The target was an orphan protein from Pseudoalteromonas, or possibly one domain of it. Its site was a largely helical surface of aliphatic and aromatic side chains flanked by acidic ones.

Target sequence: MNQAVLFNDDVSFDAQLQQLTFSAMANGQLIQCVIELTNFKLANKNEALVYFQLYKFDYEELAEQLIEDEEYDDNGLIVITQEF

Starting minibinder, 93 residues: EEEEEEEELERLRGMTIEELKKKLAQKKVQLANGFIWREESEREFYETLENASPEEVDEVIAEYLSIEGLYVLPIKSFKRRIKNLKKVLAEKQ

Predicted complex (target, then binder):
Amino acid sequence: MNQAVLFNDDVSFDAQLQQLTFSAMANGQLIQCVIELTNFKLANKNEALVYFQLYKFDYEELAEQLIEDEEYDDNGLIVITQEF
Amino acid sequence: EEEEEEEELERLRGMTIEELKKKLAQKKVQLANGFIWREESEREFYETLENASPEEVDEVIAEYLSIEGLYVLPIKSFKRRIKNLKKVLAEKQ
């Protein structure tokens, strides 16, 4: 049984890449989680924060499951492509 | 639509009562925050509009409508997911 995953409140947004990034702490490791958006565009950070805060529980749940399953990409990132 | 809803119900039926109650509580918080933040966004819009110059008005309105649009689908989704969670909990209890 893994230790609890603790999410930091540190989301950031890259408008050019349409990516939201947030971090978690699990087993003493800092883990970066990236949400890749493809089906719609967020115009700026304010919109991105609204979107992320509305779905925060959902994204954290997905990230936690991916971390537990050790589904890191080649760069050690948790990549989420689910859109809501 | 009916097929997607039935798939969601089947996923929920595979969860324990404790897991379902946790998810229900989370969705209720998400819905409440959606309404609260939507009202705050509206208040901020009127304050911004009151102080806007004539050349700024169209942009202020467009930005507000874009933000307002971000709340529509999530709130609808949260309501639907709460309904489904309550249905499955009632089936198990």

Binder helix 2 lay against target Q53, L54, F57, D58 and E61, and helix 3 against target N46, E47, V50, L54 and Y55. All structures and binding changes were computational predictions, not measurements. Each mutant was made from the working design, the best binder up to that point.

## Mutant 1

K27->V/E56->D replaced a lysine salt-bridged to target D58 and a glutamate without lasting target contact. With these replacements, the predicted hold on the target loosened greatly. No reliable complex emerged, perhaps because valine cannot pair with a carboxylate.

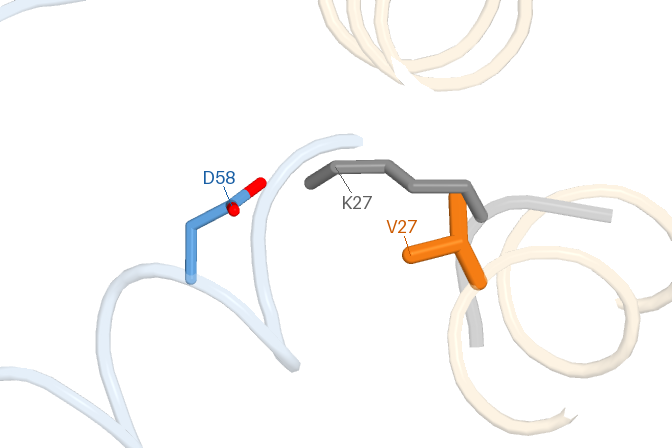
K27->V overlaid on the earlier pose beside target D58, with the old side chain gray, the new one orange and target residues blue. In every panel, a dashed line is a polar contact in that particular model; a bond that most other predictions lack is treated as absent in the text.

## Mutant 2

In Q30->V/L70->Y/Y71->L, the original glutamine had hydrogen-bonded to target D58 and the L54 backbone while resting on F57. Binder L70 had covered target E47 and V50, and binder Y71 target V50 and L54. Against the working design, the mutant was predicted to bind far more weakly. Its placement was uncertain, and valine's inability to form side-chain hydrogen bonds may have contributed.

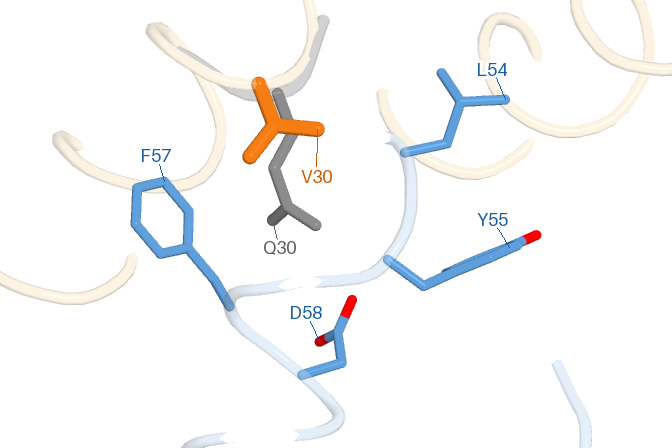
Q30->V overlaid on the earlier pose, with target L54, Y55, F57 and D58.

## Mutant 3

I67->M/L70->M changed two residues lying against target E47 and V50, the first also against N46. The modelled interface bound much worse. Binder M67 lost target N46, while M70 exchanged target V50 for F40, L42 and Y51. Flexible methionines may have fitted less snugly than the branched side chains, despite reaching farther.

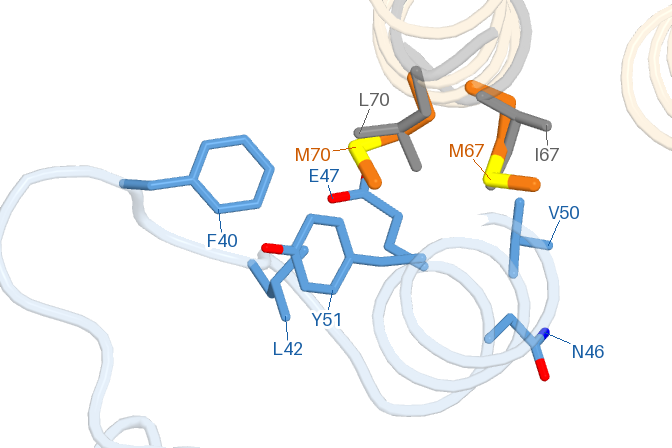
I67->M/L70->M with target F40, L42, N46, E47, V50 and Y51.

## Mutant 4

Q30->R/Y71->F/L73->P altered the hydrogen-bonding glutamine, the tyrosine over target V50 and L54, and a leucine grazing target Y55. Afterwards, the binder was expected to hold on far more loosely than the working design. It could not be placed reliably, possibly because proline disrupted helix 3.

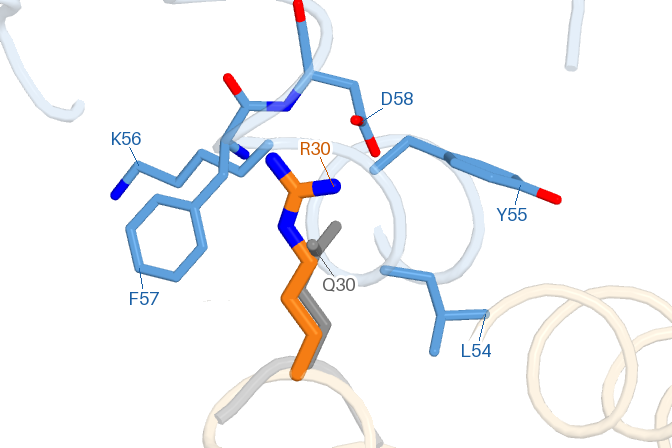
Q30->R overlaid on the earlier pose, with target L54, Y55, K56, F57 and D58.

## Mutant 5

Q26->M/K27->H replaced a glutamine resting on target F57 and the lysine paired with target D58. Versus the working design, computed binding was much worse. The pose was unresolved; histidine, shorter and mostly neutral, may have been a poor substitute in the salt bridge.

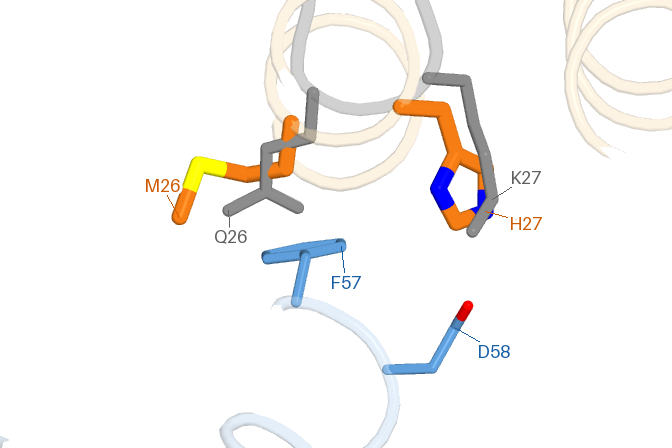
Q26->M/K27->H with target F57 and D58.

## Mutant 6

K27->R/W37->L/F78->H changed the same lysine, a tryptophan covering target Q53 and L54, and a phenylalanine against target L54 and Y55. This made predicted binding much weaker. Binder R27 kept the salt bridge, L37 retained only target Q53, and H78 met target Y55 and hydrogen-bonded to the L54 backbone. Reduced nonpolar cover of target L54 was a plausible cause.

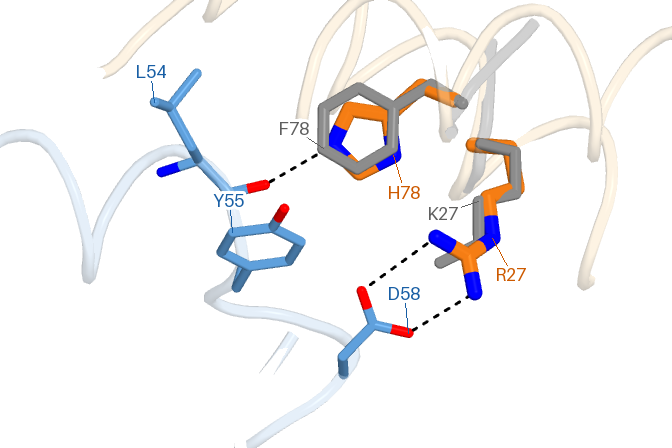
K27->R/F78->H with target L54, Y55 and D58.

## Mutant 7

L70->Q/Y71->Q/F78->Q replaced side chains that together covered target E47, V50, L54 and Y55. With the glutamines, the modelled grip slackened sharply. No dependable pose remained, probably because polar amides suited this largely hydrophobic strip poorly.

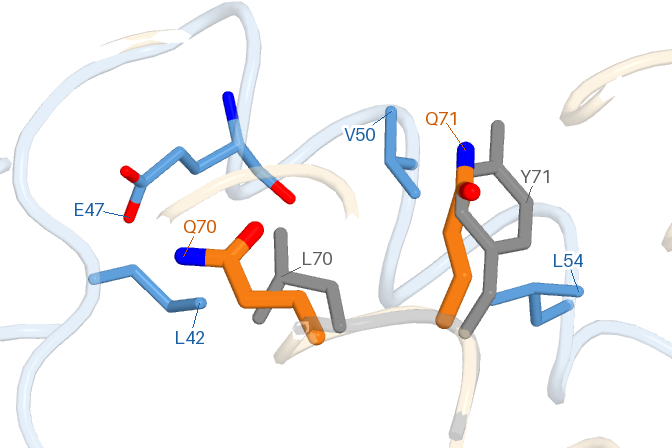
L70->Q/Y71->Q overlaid on the earlier pose, with target L42, E47, V50 and L54.

## Mutant 8

K23->E/L70->Y changed a lysine salt-bridged to target E61 and the leucine over target E47 and V50. Set against the working design, the mutant had far lower predicted affinity. Its binding mode was uncertain. Repulsion between glutamates, crowding by tyrosine, or both could have been responsible.

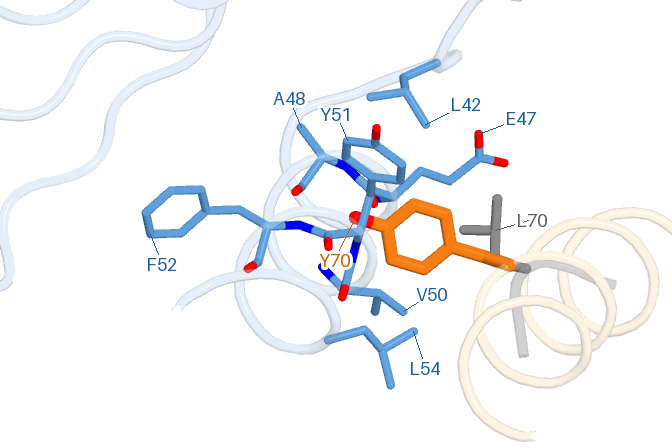
L70->Y overlaid on the earlier pose, with target L42, E47, A48, V50, Y51, F52 and L54.

## Mutant 9

Q26->M/L73->R/R80->L replaced the glutamine on target F57, the leucine grazing target Y55 and an arginine with no regular target partner. The resulting interface was predicted to bind better, and this became the working design. Binder M26 rested on target F57, which binder V29 no longer did; R73 brushed target Y55 and F84, and L80 stayed unengaged. Methionine may have suited the aromatic ring, and arginine the acidic target, but no replacement was tested alone.

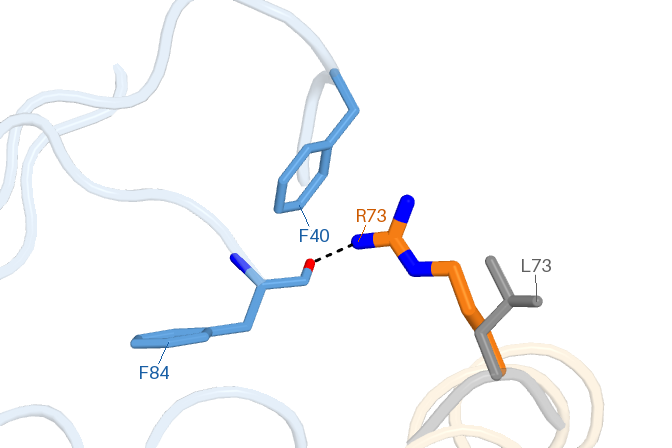
L73->R with target F40 and F84.

## Mutant 10

Q30->I/S66->D/F78->L altered the glutamine bonded to target L54 and D58, a serine hydrogen-bonded to target E47, and the phenylalanine on target L54 and Y55. The binder was then predicted to hold on much more loosely than the working design. No trustworthy pose was found. Lost hydrogen bonds and a negative charge near target E47 were possible causes.

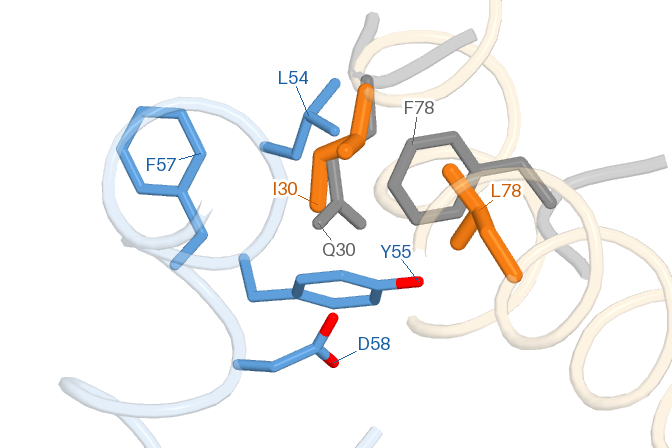
Q30->I/F78->L with target L54, Y55, F57 and D58.

## Mutant 11

I67->M/L70->E changed the aliphatic pair over target E47 and V50. Relative to the working design, modelled binding was far worse. The complex was poorly defined, perhaps because glutamate brought charge onto a nonpolar patch beside another acid.

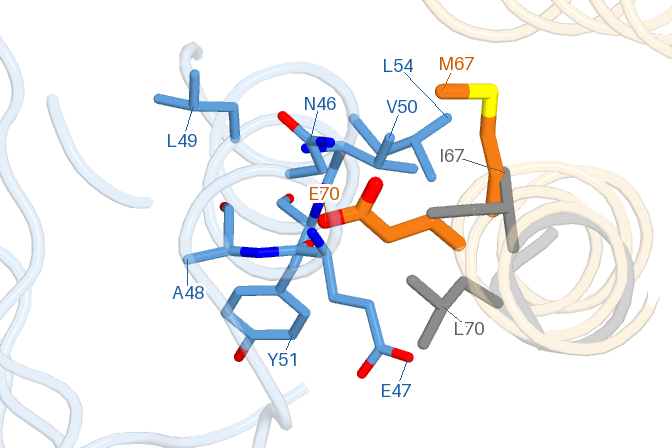
I67->M/L70->E overlaid on the earlier pose, with target N46, E47, A48, L49, V50, Y51 and L54.

## Mutant 12

W37->Q/R73->F replaced the tryptophan on target Q53 and L54 and the arginine skimming target Y55 and F84. The pair weakened computed binding greatly. The binder could not be positioned with confidence, and losing either the broad indole ring or the positive charge may have mattered.

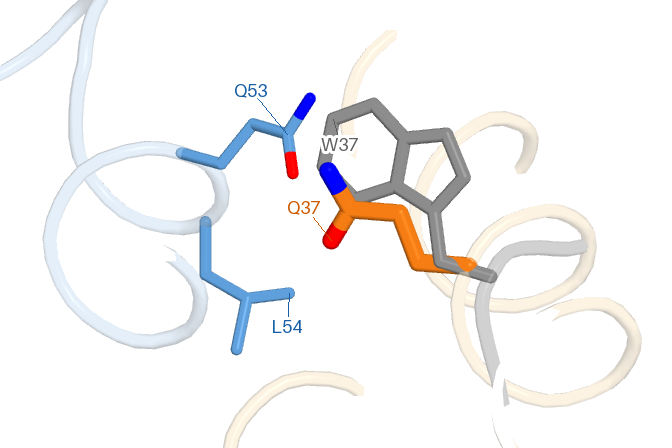
W37->Q overlaid on the earlier pose, with target Q53 and L54.

## Mutant 13

G34->A/S66->G changed a glycine in marginal contact with target L54 and the serine bonded to target E47. With this pair, the predicted hold tightened, and both replacements were carried forward. Binder A34 and G66 only grazed target L54 and E47, respectively, while binder I67 regained target N46. Alanine may have stabilized helix 2, or glycine allowed a closer approach; the serine hydrogen bond appeared dispensable.

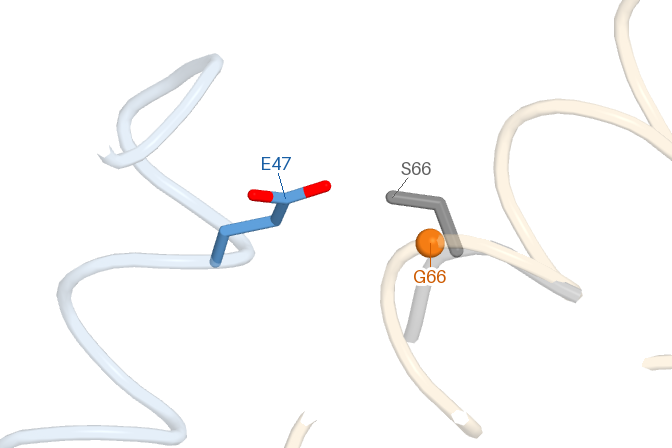
S66->G with target E47.

## Mutant 14

A34->L/R73->T/F78->H replaced the alanine near target L54, the arginine near target Y55 and F84, and the phenylalanine then resting on target Y55. Compared with the working design, the mutant was expected to bind far more weakly. Binder L34 still grazed target L54, but T73 and H78 made no lasting contact. Binder E63 and L70 gained target N46 and Y51, respectively, whereas K23 and K27 lost their salt bridges and M26 left target F57. This suggested that the binder had tilted, lifting part of helix 2.

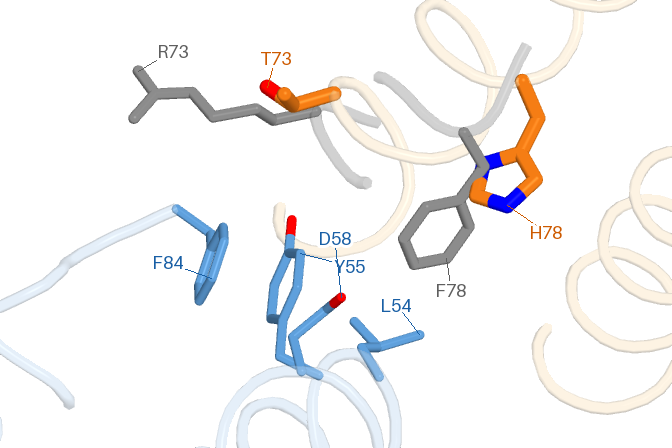
R73->T/F78->H with target L54, Y55, D58 and F84.

## Mutant 15

Y71->F/F78->H changed the tyrosine over target V50 and L54 and the phenylalanine on target Y55. The modelled interface bound worse. Binder F71 kept its contacts, and H78 stayed on target Y55 and hydrogen-bonded to the target L54 backbone, while binder Q30 lost its own bond there. Histidine may have competed with the glutamine, although the missing tyrosine hydroxyl could also have mattered.

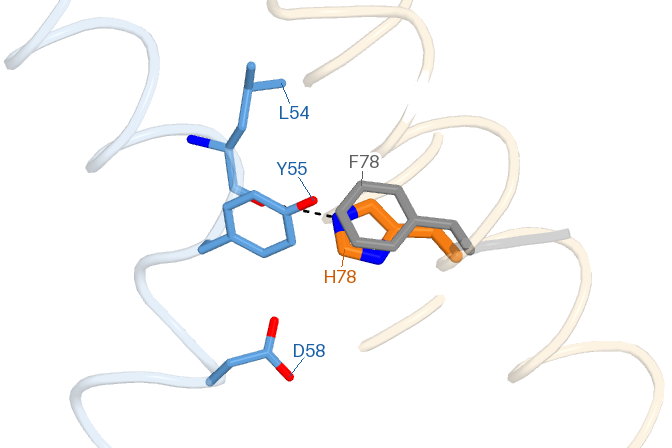
F78->H with target L54, Y55 and D58.

## Mutant 16

E1->S/P74->A replaced a terminal glutamate without stable target contact and a helix 3 proline against target L54 and Y55. After these replacements, the binder was predicted to hold on more tightly than the working design, and both were kept. Binder A74 retained only target L54, but L70 added target L42 and Y51, and R73 hydrogen-bonded to the target F84 backbone; binder I67 lost target N46. Removing proline plausibly let helix 3 settle more evenly, though its effect was not isolated.

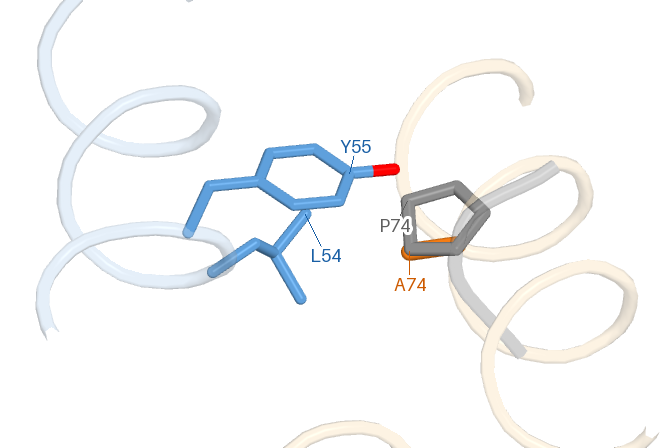
P74->A with target L54 and Y55.

## The resulting design

Mutant 16 was the best overall, with far better predicted binding than the start and a confidently modelled interface. It carried E1->S/Q26->M/G34->A/S66->G/L73->R/P74->A/R80->L.

Final sequence: SEEEEEEELERLRGMTIEELKKKLAMKKVQLANAFIWREESEREFYETLENASPEEVDEVIAEYLGIEGLYVRAIKSFKLRIKNLKKVLAEKQ

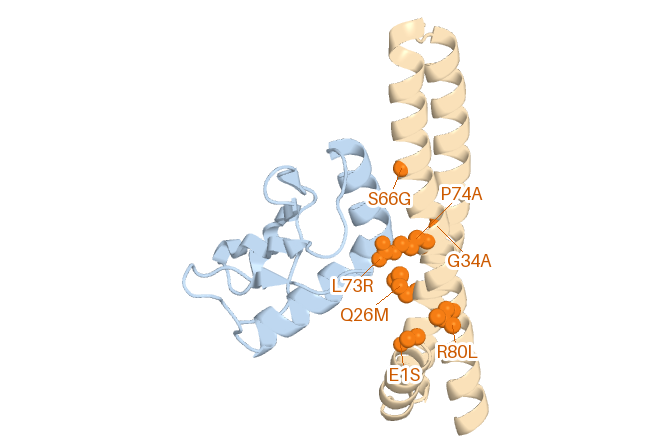
The final complex, with the target pale blue, the binder pale orange and side chains differing from the start as orange spheres.

The predictions favored a hydrophobic center with polar anchors at its edge. On binder helix 3, this meant branched aliphatic I67 and L70 over target E47 and V50, aromatic Y71 and F78 along target V50, L54 and Y55, and hydrogen bonds from E63 and R73 to target N46 and F84. On helix 2, it meant positive K23 and K27 opposite target E61 and D58, M26 on target F57, Q30 bonded to target D58 and the L54 backbone, and bulky W37 over target Q53 and L54.

Since replacements always came in groups, single-position preferences remained inferences. Predicted gains accompanied small residues at binder positions 34, 66 and 74, with the main anchors intact. The predictions disfavored combinations that made the hydrophobic face polar, shrank its aromatic residues, replaced binder Q30 or L70, set acids opposite target acids, or introduced proline into helix 3.